User: The target is phenylphosphate carboxylase subunit delta, from the PVC group.

Target sequence: MRLSIKKRAARVEVVVFDVDGVLTRGDIVYGPGGEWKVFNVHDGHGFKLAVRGGLKLALITGRTSESVVRRARELEVDVLMDGVKRKNLAIRELCKKMSVKPESVCFVGDDVVDLPAMAAVGFPVAVANAVEEVRDQAAWITTRRGGEGAAREVIELILKSKGLWANVLKRYVGGFDEE

Starting nanobody, numbered sequentially along the chain: QVQLVESGGGLVQAGGSLRLSCAASGRTSSLGIMGWFRQAQGKEREFVATIRLSSGSTYYTNSVKGRFTISRDDATNTVYLQMNSLKPEDTAIYYCAADGVDFIWLRGYREQFDYWGQGTQVTVSS

Backbone model:
């Protein structure tokens, strides 16, 4: 299992995150301007490390909201797939557009609506707060909960499994002045 | 299977307006999103605006917000770009683009659209 997890993570080229319950704790706040969401700053920095490491990033959600669009732009993800009814079909189209195989896709989910996406990818991941059915189908389960660092944890696992973690940290540990 | 034809480009003074049109023909029922890109001399082609055909939701690059409006006419399969308060920096070839998938691409826009028009020149003189 652990060797299989490392091998699966090392093949990842694209990471697809569900939004509610994965990038958030699953709370939806209705306020002026529509839905408000609370995002985690460690996850946010994790996305920047992923980009620096050469990973492609996607967000997928069945909902539409300006807060998700704003967050996606802020994090410079490659694509936002919002308003999605059939997540497995969206992932198939994403693979075609990015010229990647499903074996190179990581999907991170939390609820039963994510089960079709979990089945469509080579590295299905559940967050710690995921429902039992999603945890049972996952190749790996995070120790941190959605909205509380889980997405950062997944990105770290992938970058470490690819041997890229030390390289993306160089700017912070004094090696940055070297080319 | 889809052909896109732009029109409405031309020469205009700074502060002026133009309306670009993009007529889609062929298997247009398969389209989910249409939009406009532009390419200034010596620069990469850049995103300007898109419209999601199912909902009418629109998205704009920051430099054109408040000045440009994308719209559509479902009866004629035509998408428009109303360009107001034009600046010399808006000078470019404007391309219509369309795709069957209505994902919001934040990076790599050009490579994600299957259909492209030939382009129409917009020149804004000072």
């Amino acid at each position: 299992m652990r060797l299989s997890i490392k091998k699966r993570a090392a093949r990842v080229e694209v990471v697809v995150f569900d939004v509610d319950g994965v990038l958030t704790r699953g709370d939806i706040v209705y306020g002026p301007g529509g839905e408000w969401k609370v995002f985690n700053v460690h996850d946010g920095h994790g996305f920047k490390l992923a980009v620096r490491g050469g990973l492609k990033l996607a967000l997928i959600t069945g909902r539409t909201s300006e807060s998700v669009v704003r967050r996606a732009r802020e994090l410079e993800v490659d694509v936002l797939m919002d308003g999605v009814k059939r997540k497995n079909l969206a992932i198939r189209e994403l693979c075609k557009k990015m010229s990647v195989k499903p074996e190179s896709v990581c999907f991170v989910g939390d609820d039963v609506v994510d089960l079709p996406a979990m089945a469509a990818v080579g590295f299905p991941v559940a967050v710690a707060n995921a429902v039992e059915e999603v945890r049972d189908q996952a190749a790996w389960i995070t120790t941190r909960r959605g909205g509380e660092g889980a997405a950062r944890e997944v990105i770290e696992l992938i970058l470490k499994s690819k041997g890229l973690w030390a390289n993306v940290l160089k700017r912070y540990v004094g090696g940055f002045d070297e080319e | 299977q889809v052909q896109l034809v732009e029109s409405g480009g031309g020469l205009v003074q700074a502060g002026g307006s133009l309306r670009l049109s993009c007529a889609a023909s062929g298997r247009t029922s398969s389209l989910g999103i249409m939009g406009w890109f532009r390419q200034a001399q010596g620069k990469e082609r850049e995103f300007v605006a898109t419209i999601r055909l199912s909902s009418g939701s629109t998205y704009y690059t920051n430099s054109v917000k408040g000045r440009f409006t994308i719209s559509r006419d479902d009866a004629t399969n035509t998408v428009y770009l109303q360009m107001n308060s034009l600046k010399p920096e808006d000078t470019a070839i404007y391309y219509c683009a369309a795709d069957g998938v209505d994902f919001i691409w934040l990076r790599g826009y050009r490579e994600q659209f299957d259909y492209w028009g030939q382009g129409t020149q917009v020149t804004v003189s000072s």

The structures and changes in binding discussed here are predictions, not measurements.

What does Y59H/F103Y do to the nanobody?

Model: Y59H/F103Y weakens predicted binding, so the starting design remains the running best. In the binder's CDR3, F103 lies against target V79, M81, A90, E93 and L94. Tyrosine loses A90 and L94, perhaps because its hydroxyl suits this largely nonpolar patch poorly. In CDR2, H59 trades contact with target V69 for a hydrogen bond to R73. Either mutation could be responsible.

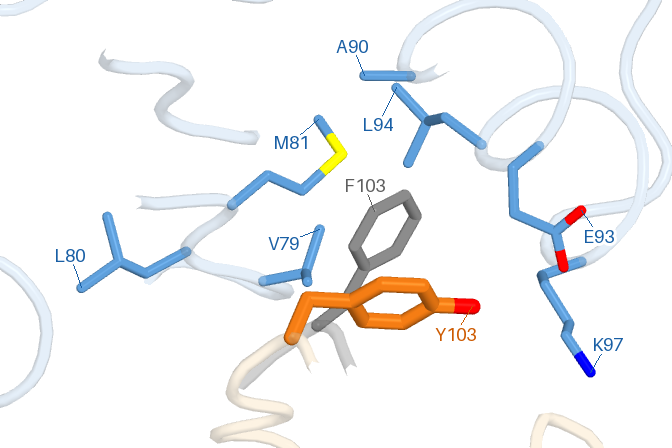
F103Y, with the old side chain gray, the new one orange and target residues blue, including V79, M81, A90, E93 and L94. Each close-up shows one of several predicted models, with close polar atoms joined by dashes; the discussion ignores those that don't recur across predictions.

User: What about E111K/Q112Y?

Model: Predicted binding is stronger with E111K/Q112Y, which becomes the running best. Y112 keeps the backbone hydrogen bond and packing with target K97, and its larger ring also reaches M98. Elsewhere, binder W105, Y59 and K65 gain contacts with target L94, D82 and E66, respectively. K111 brings a positive charge near target K56, which is unlikely to help, so tyrosine is the more plausible contributor, though it is not isolated.

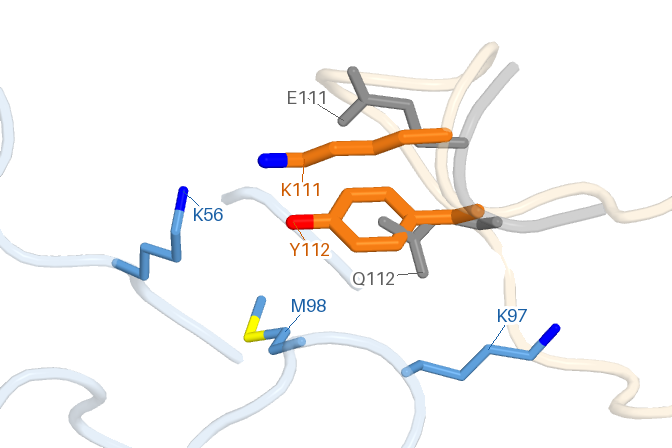
E111K/Q112Y with target K56, K97 and M98.

User: How does G32K/D99L fare?

Model: G32K/D99L leaves predicted binding about the same and is not kept. Leucine gives up the salt bridge from binder D99 to target K97, while position 32 in CDR1 engages the target with neither side chain. The bridge appears dispensable here.

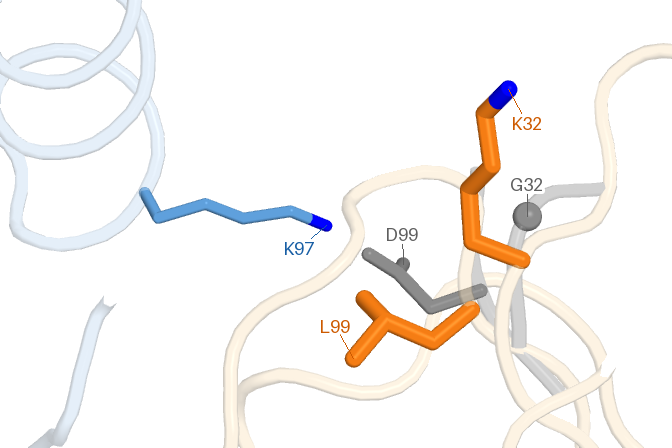
G32K/D99L with target K97.

User: And V101T/L106F?

Model: Predicted binding is essentially unchanged by V101T/L106F, so the running best stands. F106 retains leucine's contacts with target A72, R73 and V77 and spreads onto D78, V79 and L80. T101 still meets target E93 but loses K97, and binder Y59, Y60 and K65 lose polar contacts. Gains and losses may cancel.

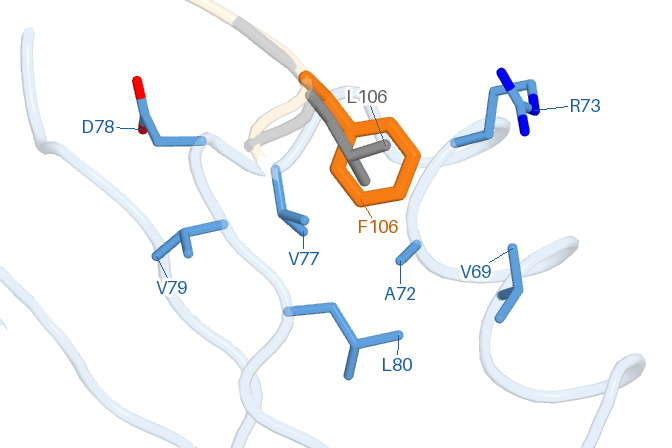
L106F among target A72, R73 and V77 through L80.

User: What happens with L106F/Y109P?

Model: L106F/Y109P is predicted to stabilize the complex, and both mutations carry forward. The phenyl ring again reaches the hydrophobic target residues V79 and L80, preserving the backbone hydrogen bond to D78. Binder R107 also gains a salt bridge to that aspartate. Position 109 has no lasting contact before or after, but proline may restrain the loop. Since L106F brings no net gain alongside V101T, the ring alone cannot take the credit.

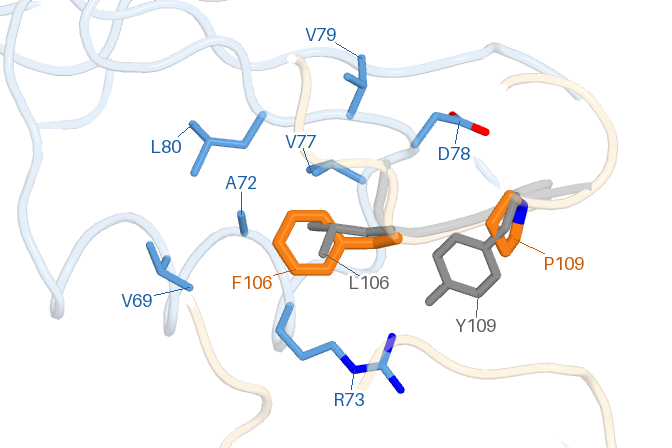
L106F/Y109P with target A72, R73 and V77 through L80.

User: What is the effect of R52P/R107D?

Model: R52P/R107D greatly reduces predicted binding and is discarded. In the running best, R52 forms a salt bridge with target D82, and R107 with target E76 and D78. The mutant cannot be placed reliably on the target, so its contacts are unknown. Aspartate could be repelled by that acidic loop, and proline could distort CDR2.

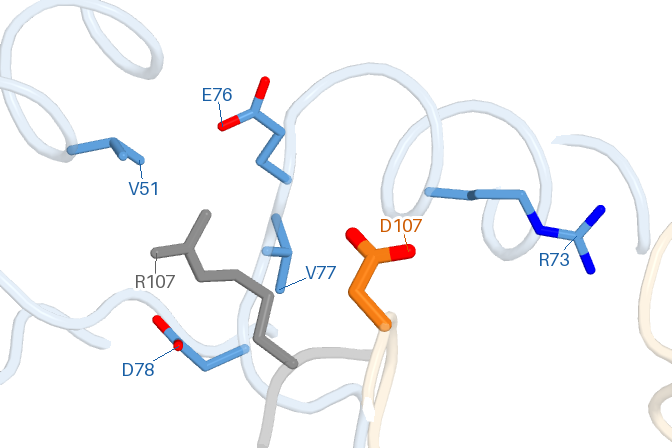
R107D with target R73, E76, V77 and D78.

User: How about S54R/R110Q?

Model: S54R/R110Q improves predicted binding and becomes the running best. Neither position touches the target consistently, before or after. Binder Y59 gains packing against target R73, but the contacts do not really explain the improvement.

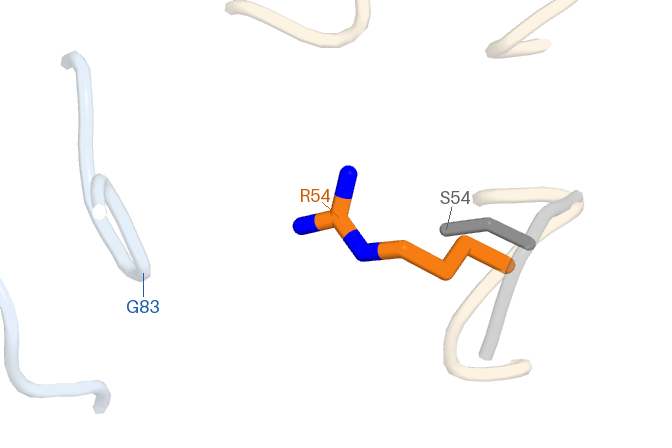
S54R near target G83.

User: What does R52Y/W105M do?

Model: Predicted binding is much weaker with R52Y/W105M, so it is dropped. Y52 loses the salt bridge to target D82. The broad ring of W105 covers target V79, L94, K97 and M98, whereas methionine only grazes D78. Uncovering that hydrophobic surface is probably costly, although the two losses cannot be separated.

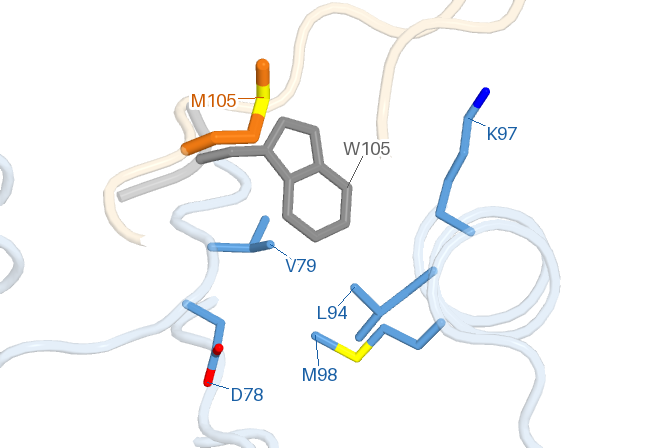
W105M with target D78, V79, L94, K97 and M98.

User: And Q110R/Y112Q?

Model: Q110R/Y112Q is predicted to destabilize the complex severely, and the running best stays. Both mutations restore starting residues. Position 110 still has no regular partner, but Q112 loses target M98 and the backbone hydrogen bond to K97. Binder V101 and W105 also lose contacts with that helix, suggesting that tyrosine supports its neighbours.

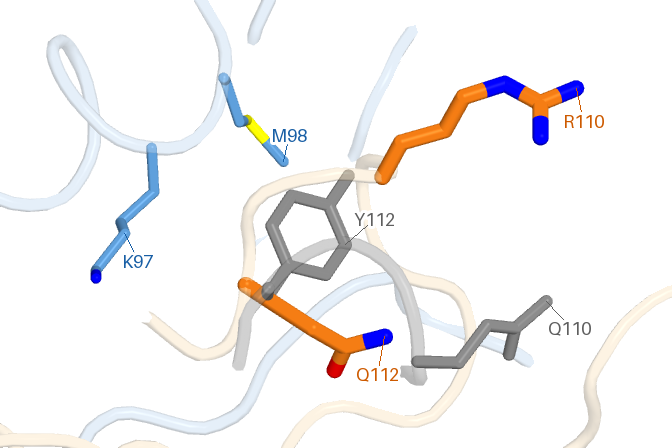
Q110R/Y112Q with target K97 and M98.

User: What comes of G100T/V101T?

Model: G100T/V101T makes no real difference to predicted binding and is not adopted. Position 100 stays out of the interface. T101 keeps target E93 and loses K97, a change apparently tolerated from a side chain shaped like valine.

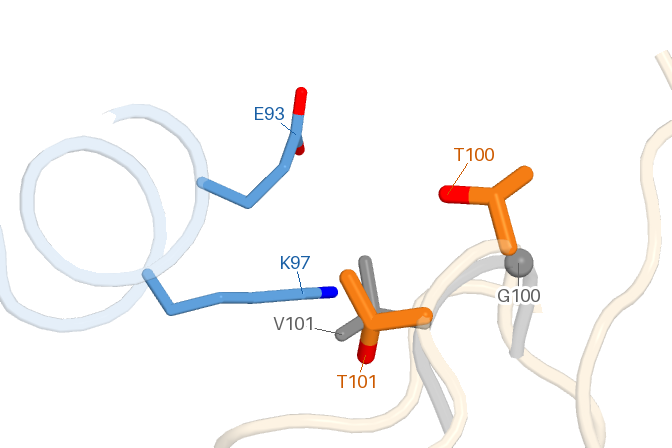
G100T/V101T with target E93 and K97.

User: What about S30I/V101T?

Model: With S30I/V101T, predicted binding is about level, and neither mutation is kept. T101 again lets go of target K97. In CDR1, isoleucine finds no more of a partner than serine does.

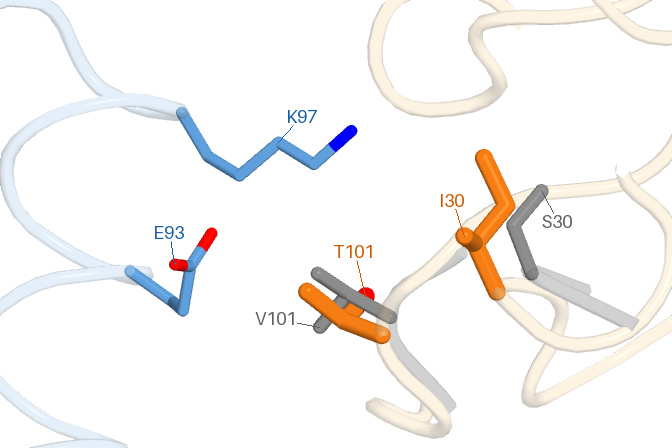
S30I/V101T with target E93 and K97.

User: And S30I/G108N?

Model: S30I/G108N also leaves predicted binding roughly unchanged, so the running best holds. Neither position makes a persistent target contact in either form, which probably explains the indifference.

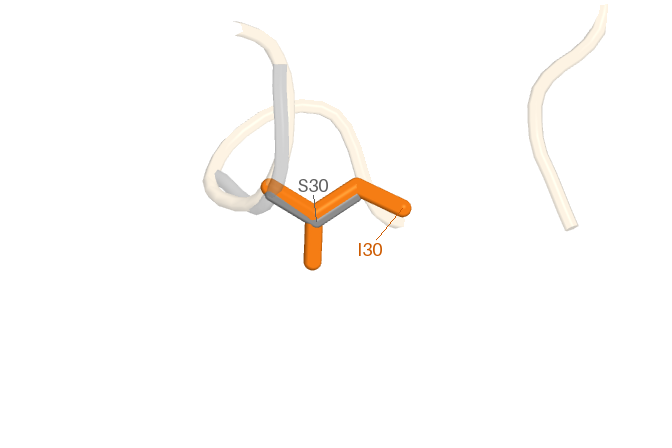
S30I, with no target residue close enough to draw.

User: How does D99L/G108N compare?

Model: Predicted binding hardly moves with D99L/G108N, and it is set aside. L99 forfeits the salt bridge to target K97, and N108 adds no contact. Binder V101 and F103 slip from target K97 and L94, respectively, without evident cost.

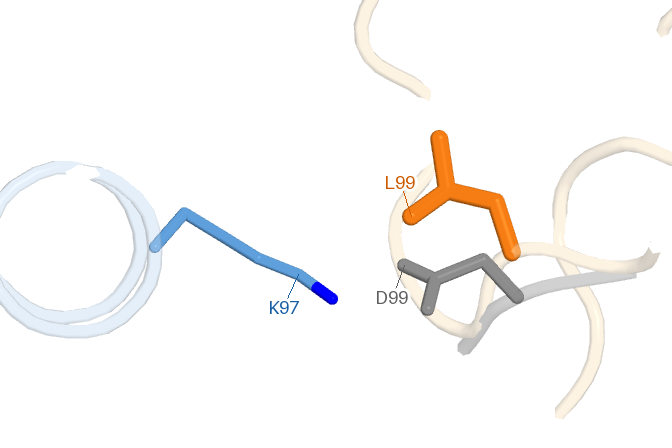
D99L beside target K97.

User: What happens with D99L/V101D?

Model: D99L/V101D reduces predicted binding and is not kept. L99 loses its bridge to target K97. D101 forms one instead, but replaces valine's packing with a negative charge beside target E93. Because D99L is tolerated in other mutants, D101 is the likelier cause, plausibly through repulsion and the cost of shedding water.

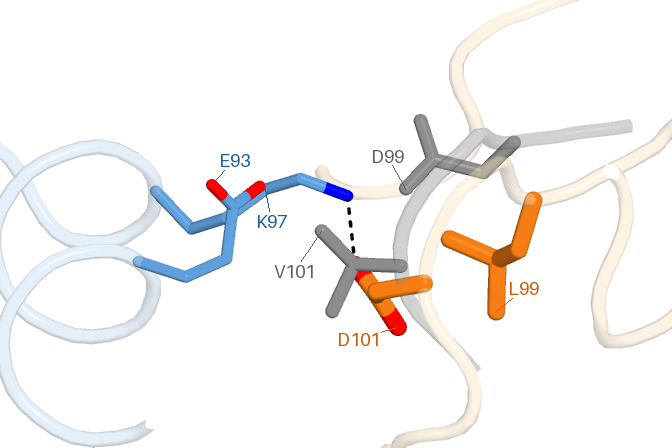
D99L/V101D with target E93 and K97.

User: What does V101A/F103Y do?

Model: V101A/F103Y is predicted to destabilize the complex, leaving the running best in place. The small alanine only brushes target E93 and K97. Y103 keeps target V79 and M81 and hydrogen-bonds to E93, but no longer rests against A90 or L94. Both mutants containing F103Y fare worse, suggesting that this patch prefers phenylalanine, though each includes another mutation.

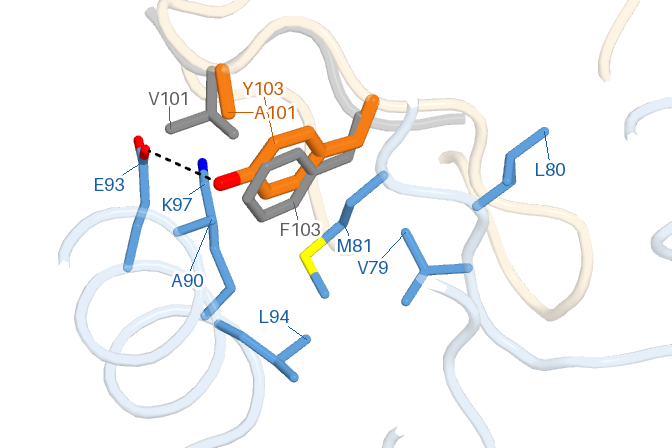
V101A/F103Y with target V79, M81, A90, E93, L94 and K97.

User: How about W105I/D114K?

Model: Predicted binding is far weaker for W105I/D114K, which is rejected. Isoleucine merely skims target D78 and V79, leaving the helix that tryptophan covers. K114 loses aspartate's salt bridge to target K97. Both smaller replacements for W105 accompany large losses, which points to the ring, but each also coincides with a broken salt bridge.

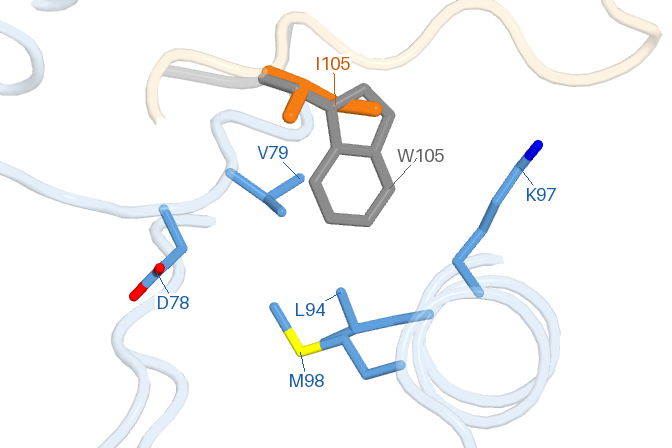
W105I with target D78, V79, L94, K97 and M98.

User: And R52Q/I104F?

Model: R52Q/I104F gives about the same predicted binding and is not carried forward. F104 preserves isoleucine's packing and backbone hydrogen bond with target L80. Q52 hydrogen-bonds to target D82, while binder R54 takes over the salt bridge, possibly compensating. Binder R107 loses its bridge to target D78 without a net penalty.

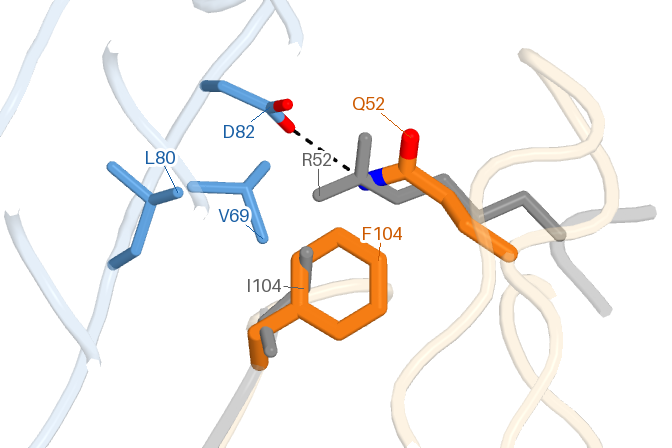
R52Q/I104F with target V69, L80 and D82.

User: What is the effect of V101T/Y112Q?

Model: V101T/Y112Q sharply reduces predicted binding and is dropped. Q112 retains the backbone hydrogen bond to target K97 but loses the packing against K97 and M98. T101 also loses target K97, and binder F103 and F106 shed hydrophobic contacts. Since V101T is tolerated elsewhere and both Y112Q mutants suffer heavily, the missing ring is the likely cause.

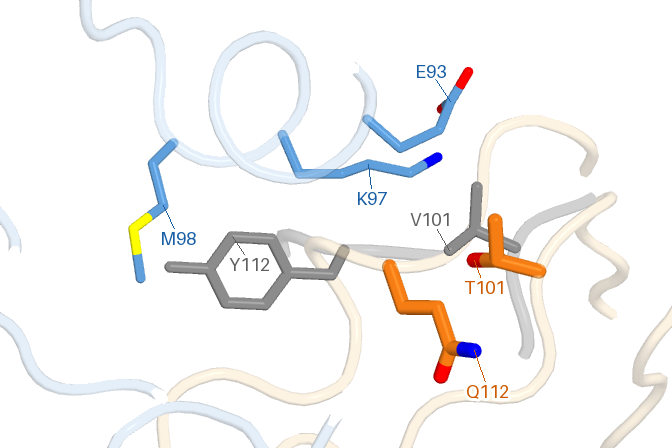
V101T/Y112Q with target E93, K97 and M98.

User: Which design is best overall, and what does this target want from a binder?

Model: The best carries S54R/L106F/Y109P/R110Q/E111K/Q112Y. Its predicted binding is much stronger than that of the starting design, and its interface is modelled with confidence.

Final sequence: QVQLVESGGGLVQAGGSLRLSCAASGRTSSLGIMGWFRQAQGKEREFVATIRLRSGSTYYTNSVKGRFTISRDDATNTVYLQMNSLKPEDTAIYYCAADGVDFIWFRGPQKYFDYWGQGTQVTVSS

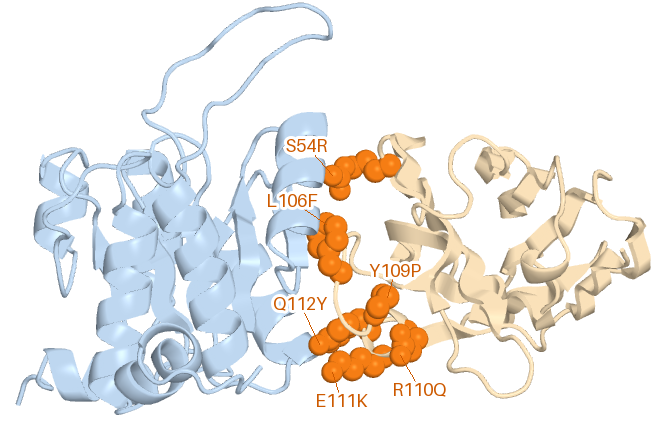
The final complex, with the target pale blue, the binder pale orange and side chains that differ from the start as orange spheres.

The predictions favor a CDR3 that pairs its backbone with target D78 and L80, through binder positions 106 and 104, and lays aromatic rings over the neighbouring strand and helices. The strongest cases are Y112 against target K97 and M98, W105 across target V79, L94, K97 and M98, and F103 on the patch around target M81 and A90. Phenylalanine at binder position 106 is favored together with P109, while 104 accepts isoleucine or phenylalanine and 101 accepts valine or threonine.

Around this core, the predictions favor complementary polar partners: an arginine or hydrogen-bond donor in CDR2 for target D82, binder R107 for target E76 and D78, and binder D114 for target K97. The bridge from binder D99 seems optional. With the caution that all mutations come in pairs, the binder changes to avoid are removing the rings at 105 or 112, adding a hydroxyl at 103, placing an acid at 101, reversing the charge at 107 or 114, and putting proline or tyrosine at 52.